Client: The site on this gammaproteobacterial thioredoxin mixes hydrophobic side chains with charged residues and polar loops. How does a minibinder cover the first while accommodating the rest?

The target is: MPVLVDFWAPWCGPCVGFAPVYAEVAESAQTQLRFLKLDTQAHPQSGAAFGIRSIPTLILFHQGKEVTRLSGALPKLQFQQWLVEQLQALN

The starting binder is: DIERKSAKYLRAFLDALSAVEDEDEENRVEVEGGVFRESRRLFKAVIEATRRMAEEEGSKDKEEAAEAFEKLLERKENGNIVEFTFEEVAKLN

Structure prediction before any mutation:
């Protein structure tokens, strides 16, 4: 099952503002993929380990590897459109 | 060090989780402070996937992660949910 991870931090205003959008989309799409959040402040080396240079960053994992990533907070509709496109690209 | 190990194990966990076909309907949401909550059944499937990927890739990092996850499972009481942090997992190894 695909896994989407929102890499965020409490000090990041755009991340905090995106959280309700992420939660709304997760509720409507939870049967299609797993939605996780990862607090980069609680995981200090995760930014380096995943090559993250800005937050929020979303990384999509499928079948044991990273498939794609998205940097920045999107409005809900744009995020939903992006997600549909990525899921359709998976077989 | 603990921080490097926890990041390495987190990578292994996410890779393995994305390879597991699991019918568990619960959303997994990181609890405040980096605490993860997973069903025991899903966590066992993640361990199995991590070991499979370690063998297929020849990855000592994933082999080490699987060992750490198994130690964590042994330390947690029987129950349907495993709560943990990757710092906790890193300290087991």
């Amino acid at each position: 099952m695909p896994v989407l991870v929102d890499f965020w931090a409490p000090w990041c205003g755009p991340c905090v503002g995106f959280a309700p959008v992420y939660a709304e989309v997760a509720e409507s799409a939870q049967t299609q993929l797993r939605f996780l959040k990862l607090d980069t402040q609680a995981h200090p080396q995760s930014g380096a380990a995943f090559g993250i240079r800005s937050i929020p960053t979303l990384i999509l994992f499928h079948q044991g590897k990273e498939v794609t990533r998205l940097s920045g907070a999107l409005p809900k509709l744009q995020f939903q459109q992006w997600l549909v496109e990525q899921l359709q690209a998976l077989n | 060090d603990i921080e490097r190990k926890s990041a390495k194990y987190l990578r292994a966990f996410l890779d393995a989780l994305s390879a597991v076909e699991d019918e568990d309907e619960e959303n997994r949401v990181e609890v405040e402070g980096g605490v993860f909550r997973e069903s025991r059944r899903l966590f066992k499937a993640v361990i199995e996937a991590t070991r499979r990927m370690a063998e297929e890739e020849g990855s000592k990092d994933k082999e080490e992660a699987a060992e750490a996850f198994e130690k964590l499972l042994e330390r947690k009481e029987n129950g349907n949910i495993v709560e943990f942090t990757f710092e906790e997992v890193a300290k087991l190894n």

Consultant: Its first helix lays L10, L14 and L17 across target V3, V5, L38, F50 and F61, while a loop passes target R34. All structures and binding effects here are computed, not measured. Residues belong to the binder unless I assign them to the target.

Client: Does G33→L + L42→Y weaken the interaction?

Consultant: Yes, it is predicted to. Loop residue 33 goes from grazing target A42 to resting on target L38, and residue 42 still only brushes target R34. Meanwhile, L17 leaves target V3 and D22 loses its salt bridge to target R34, which may outweigh the gain.

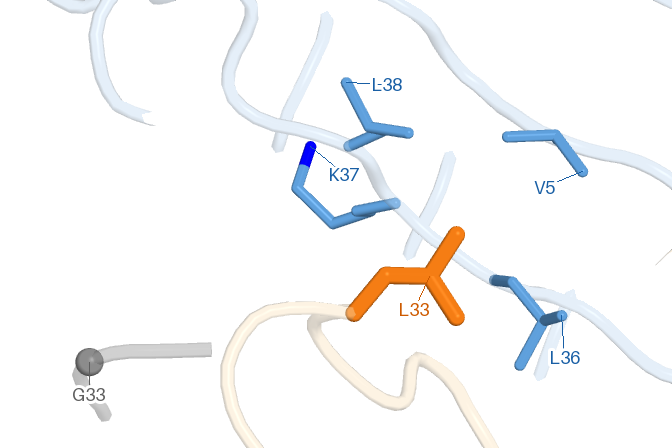
G33→L near target L36, K37 and L38, with the old binder overlaid on the new pose (old side chain gray, new orange, target blue). The close-ups each come from a single predicted structure, whose polar contacts are dashed; the text counts only contacts that most of the models share.

Client: Is E3→D + R4→E + R28→L tolerated without loss of affinity?

Consultant: Yes, predicted affinity is about unchanged, so the starting design stays. Residues 3 and 4 keep their contacts. L28 replaces a positive charge near target R34 with packing against target L36, but the D22 salt bridge goes, perhaps cancelling the benefit.

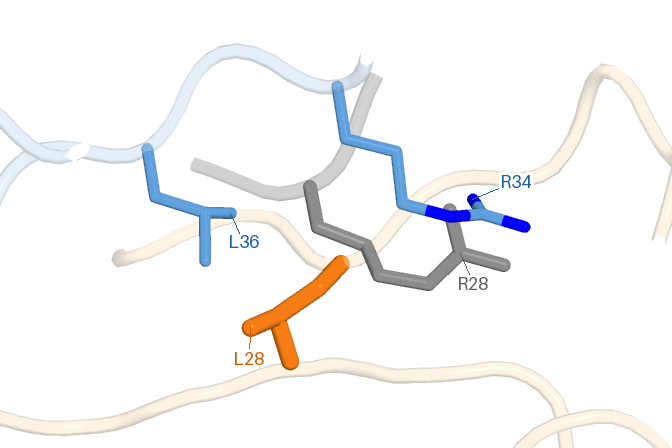
R28→L beside target R34 and L36.

Client: Does binding get worse or better with E21→D + F36→Y?

Consultant: Worse, the prediction says. Residue 36 trades packing against target H43 for a hydrogen bond to the backbone of target K37, while residue 21 stays peripheral. The D22 salt bridge and M53's contact with target G64 both disappear.

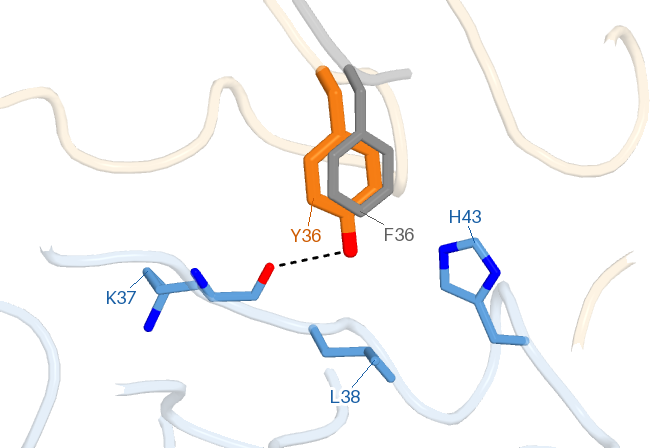
F36→Y among target K37, L38 and H43.

Client: What happens when the binder carries S18→N + D24→Y?

Consultant: Predicted binding deteriorates sharply, and no reliable bound arrangement emerges. D24 has no lasting contact to lose, but S18 nestles against target V3, F61 and H62 and hydrogen-bonds to the target backbone at Q63 and G64. Asparagine may be too large there, though its effect is not isolated.

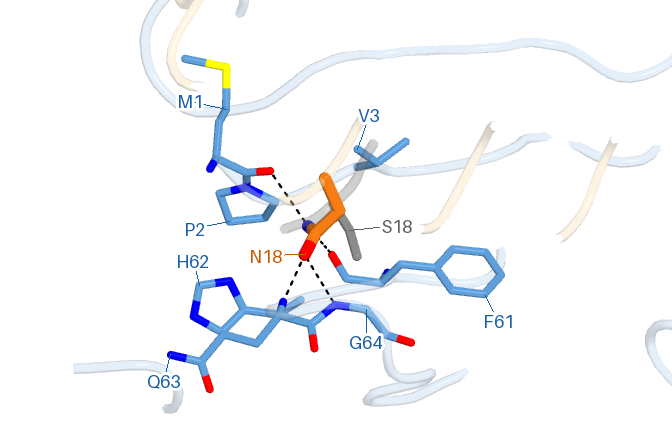
S18→N by target V3 and F61 through G64.

Client: Does D15→E + N27→Y weaken the interaction?

Consultant: No, the modelled interaction tightens, making this the best design so far. Glutamate's extra methylene plausibly lets residue 15 reach target F61 while keeping target G64. Residue 27 makes only glancing contact before and after. Both substitutions carry forward.

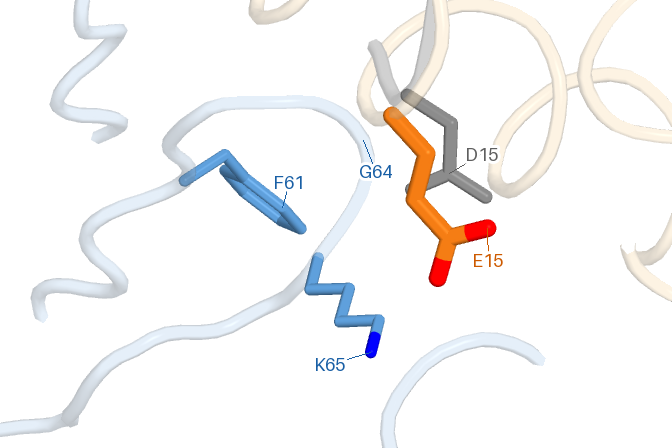
D15→E beside target F61, G64 and K65.

Client: Is S6→H + L17→W tolerated?

Consultant: No, much of the predicted affinity is lost. Residue 6, previously unengaged, hydrogen-bonds to target H43 and S46, and W17 adds target L36 and a backbone hydrogen bond to target R34. But the binder shifts and F36 leaves target H43, suggesting that the added bulk disturbs the fit.

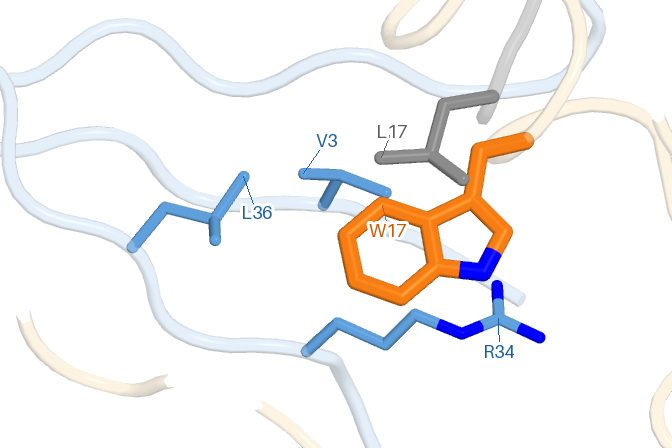
L17→W near target V3, R34 and L36.

Client: Is binding worse or better with M53→L + E56→K?

Consultant: Better, by prediction, and both are kept. In the second helix, L53 meets target G64 as methionine does, and residue 56 stays out of contact. Any benefit seems indirect: E23 now meets target M1, F36 reaches target L38, and the G33 backbone hydrogen-bonds to target H43.

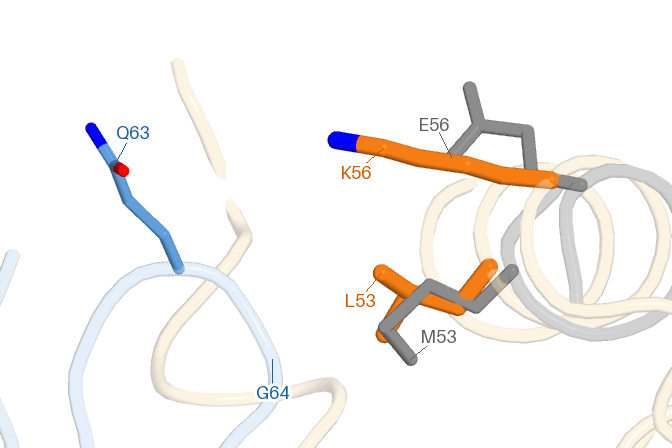
M53→L + E56→K with target Q63 and G64.

Client: What happens with L10→F + E15→D + L42→K?

Consultant: Computed binding falls steeply. F10 keeps leucine's partners, target L38 and F50, but the shorter D15 loses target F61, and K42 brings positive charge near target R34. The binder moves and sheds hydrogen bonds from R11, S18 and G33. Any of the three substitutions could contribute.

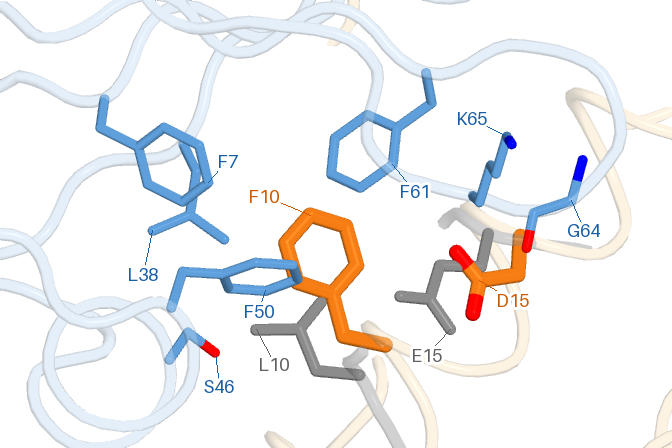
L10→F + E15→D near target L38, F50, F61 and G64.

Client: Does L14→A + V29→S weaken the interaction?

Consultant: Yes, in the prediction. Leucine sits against target V5, F50 and F61, whereas alanine scarcely reaches the two rings, and the binder shifts. Residue 29 retains target L36, so an underfilled hydrophobic patch at position 14 is the likelier cause.

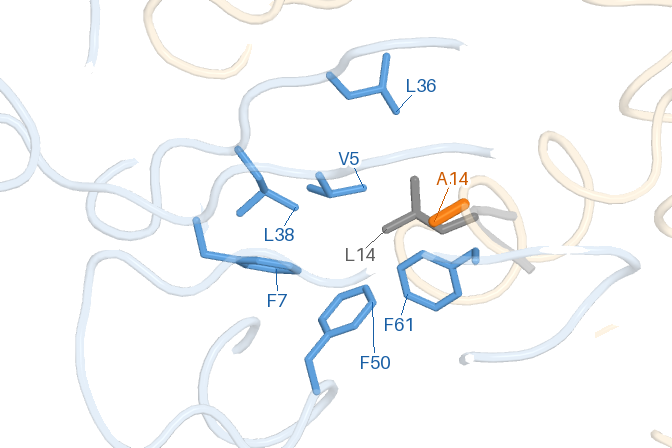
L14→A facing target V5, F50 and F61.

Client: Is G33→A + G34→A tolerated?

Consultant: No, predicted affinity drops. Residue 33 loses its backbone hydrogen bond to target H43, residue 34 remains marginal, and F36 leaves target L38. Glycine permits backbone angles that alanine disfavors, which may matter in this loop.

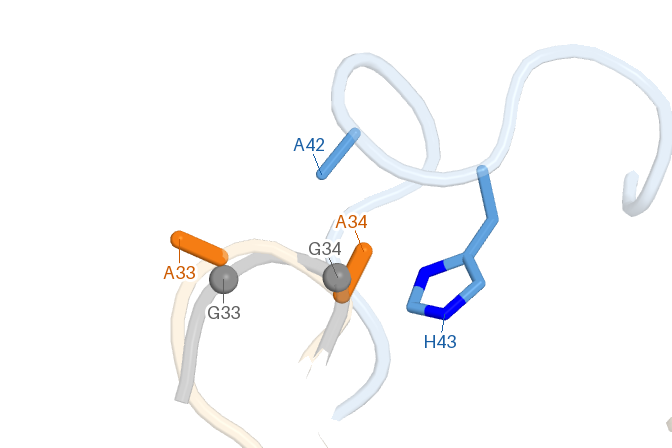
G33→A + G34→A beside target A42 and H43.

Client: Does E3→V + E23→K make binding worse or better?

Consultant: Worse is the expectation. Residue 3 only skims target Q45 either way. E23 lies against target M1 and forms a salt bridge with target R34; lysine does neither, possibly because the arginine repels it.

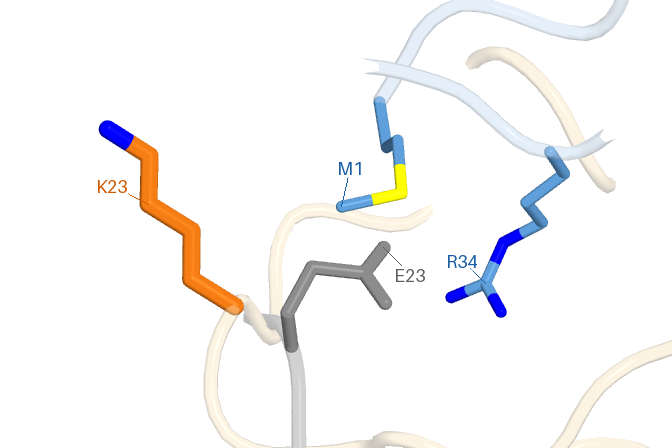
E23→K with target M1 and R34.

Client: What does R11→K + L14→M + L17→Q do to binding?

Consultant: It is predicted to deteriorate greatly. K11 lacks arginine's hydrogen bond to the backbone of target A49, M14 exchanges target F61 for target L38, and polar Q17 keeps target V3 but loses target R34. V20, V29 and F36 also lose contacts. Poorer hydrophobic packing along the helix is a plausible cause.

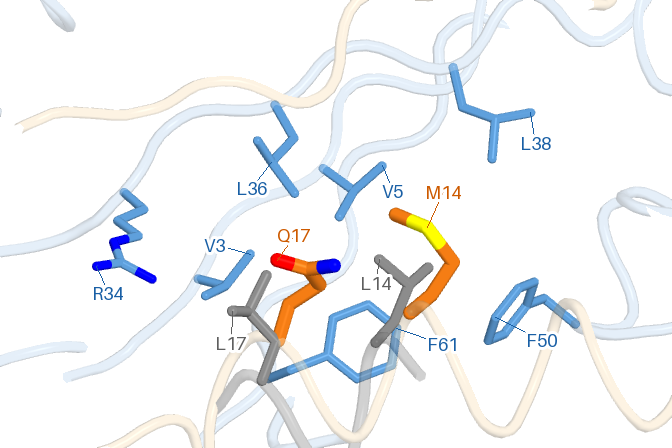
L14→M + L17→Q near target V3, V5, R34, L38, F50 and F61.

Client: Does R11→K + E23→V + L53→Q weaken the interaction?

Consultant: Yes, the computed interaction is weaker. K11 keeps target F50 without the bond to target A49, V23 gives up target M1 and R34, and Q53 loosens contact with target G64. These losses come together, so none can be singled out.

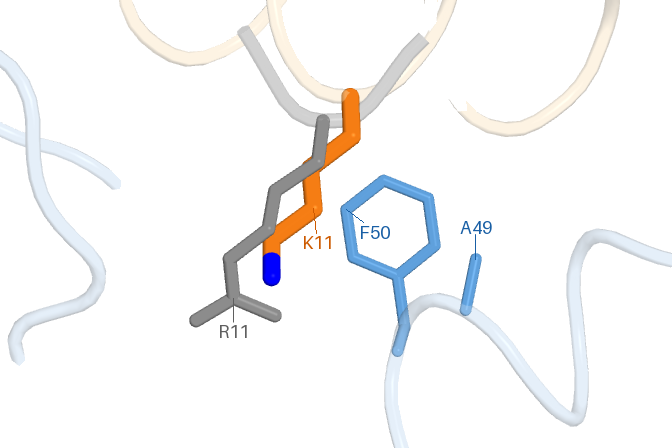
R11→K beside target A49 and F50.

Client: Is E15→K + F36→K + K62→T tolerated?

Consultant: No, the predicted loss is large. K15 still meets target F61 and G64, and residue 62 has little contact to lose. K36 abandons phenylalanine's packing against target L38 and H43, and the binder shifts. Both that loss and the charge reversal at position 15 may contribute.

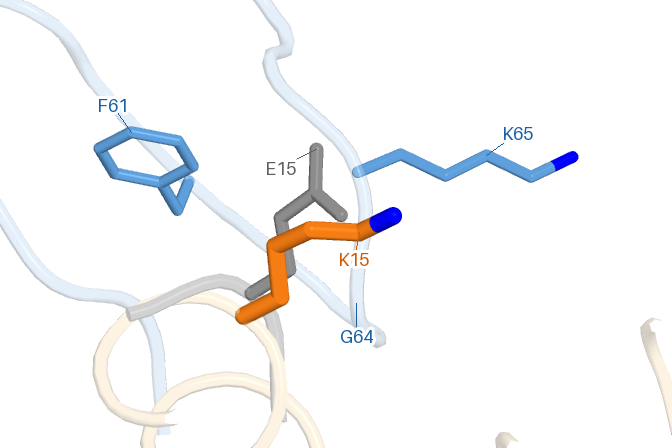
E15→K near target F61, G64 and K65.

Client: Is binding worse or better with S18→R + E23→I?

Consultant: Far worse by prediction, with no trustworthy placement of the binder. Arginine probably cannot fit where serine tucks against the target's Q63 and G64 backbone, and isoleucine cannot replace glutamate's salt bridge to target R34.

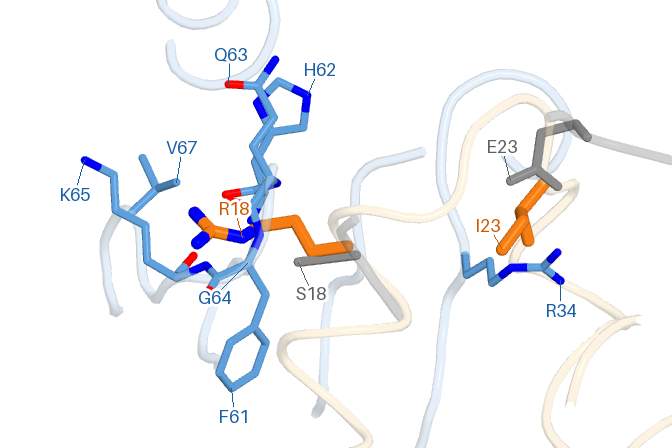
S18→R + E23→I overlaid on the earlier design's pose, with target R34 and F61 through K65.

Client: What happens when the binder carries L17→W + V31→W?

Consultant: Modelled binding deteriorates badly. W17 adds target L36 to its partners, and residue 31 moves from target L38 to that same leucine. V29, G33 and F36 lose contacts, so the two large rings may be crowding out their neighbors.

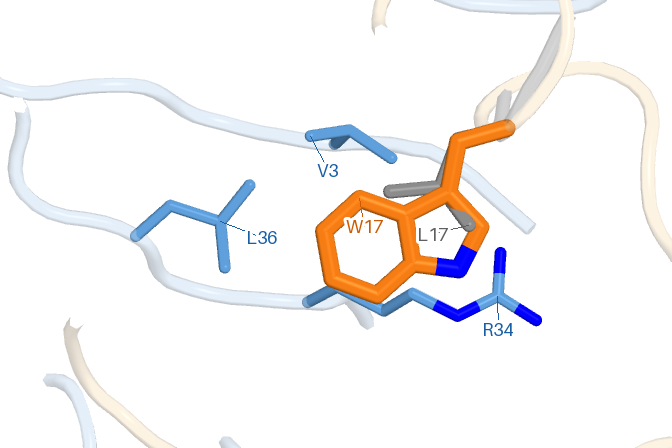
L17→W with target V3, R34 and L36.

Client: Does E3→A + R11→K + E23→P weaken the interaction?

Consultant: No, the predicted interaction is essentially unaffected, and the variant is not kept. Residue 3 stays marginal, K11 holds target F50, and P23 holds target M1. The bond to target A49 and the salt bridge to target R34 both vanish, so neither appears essential.

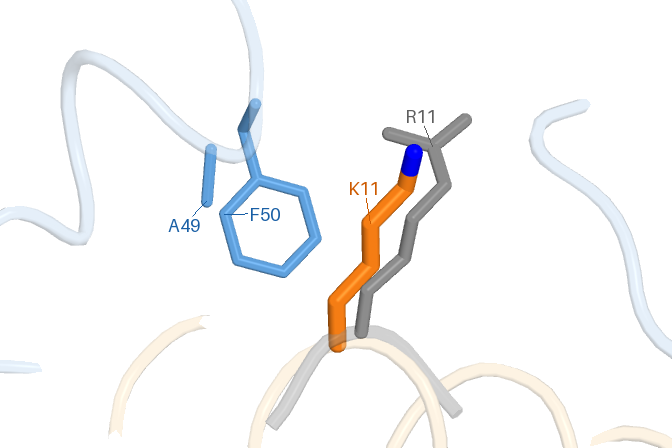
R11→K with target A49 and F50.

Client: Is E3→S + L14→F + Y27→D tolerated?

Consultant: Yes, and predicted affinity even improves, so all three stay. F14 keeps target V5, F50 and F61 and adds target F7, L36 and L38, apparently filling the patch more completely. Residue 27 goes from brushing target R34 to a backbone hydrogen bond with it, while S3 remains peripheral. F14 is an attractive explanation, but no variant isolates it.

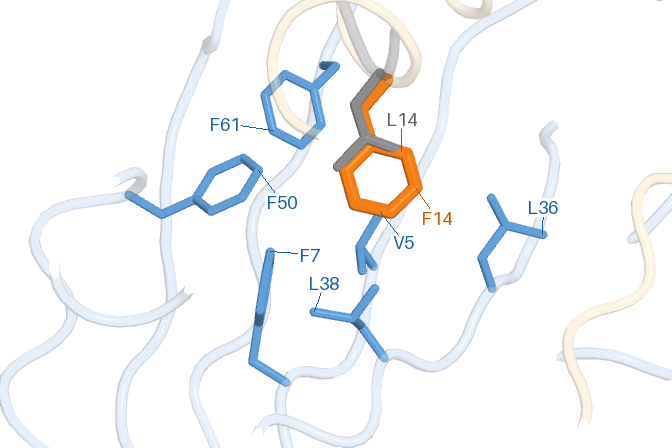
L14→F among target V5, F7, L36, L38, F50 and F61.

Client: Which design is best overall?

Consultant: That last variant, which is predicted to bind far better than the start. It carries E3→S + L14→F + D15→E + N27→D + M53→L + E56→K.

Its sequence is: DISRKSAKYLRAFFEALSAVEDEDEEDRVEVEGGVFRESRRLFKAVIEATRRLAEKEGSKDKEEAAEAFEKLLERKENGNIVEFTFEEVAKLN

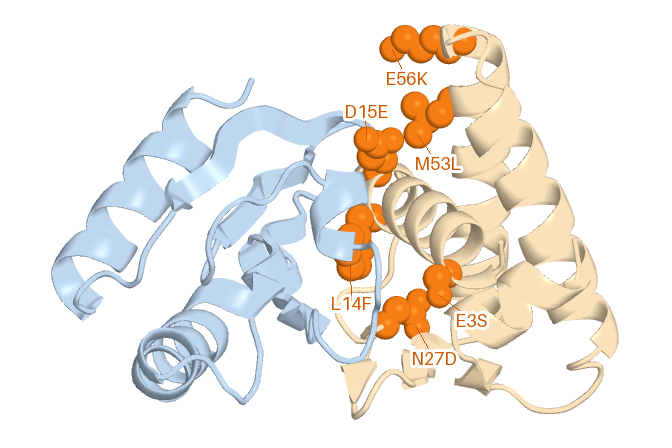
The final complex, with the target pale blue, the binder pale orange and side chains that differ from the start as orange spheres.

Client: What does this target want from a binder?

Consultant: The predictions favor a first helix with a well-fitted hydrophobic face: phenylalanine at 14 against the target's aromatic and aliphatic patch, flanked by leucines at 10 and 17. They also favor glutamate at 15, long enough to reach target F61, and a small serine at 18 against the target's backbone. At the edges, the preferred designs have a long side chain at 11 on target F50, leucine at 53 on target G64, contact between residue 23 and target M1, and acidic loop residues near target R34.

Because the substitutions come in groups, the cautions are inferences too. The predictions argue against shrinking residue 14, enlarging residue 18, putting tryptophan at 17, replacing the glycines at 33 and 34, making F36 more polar, or adding lysine near target R34. Extra contacts seem to help only when the rest of the binder stays well seated.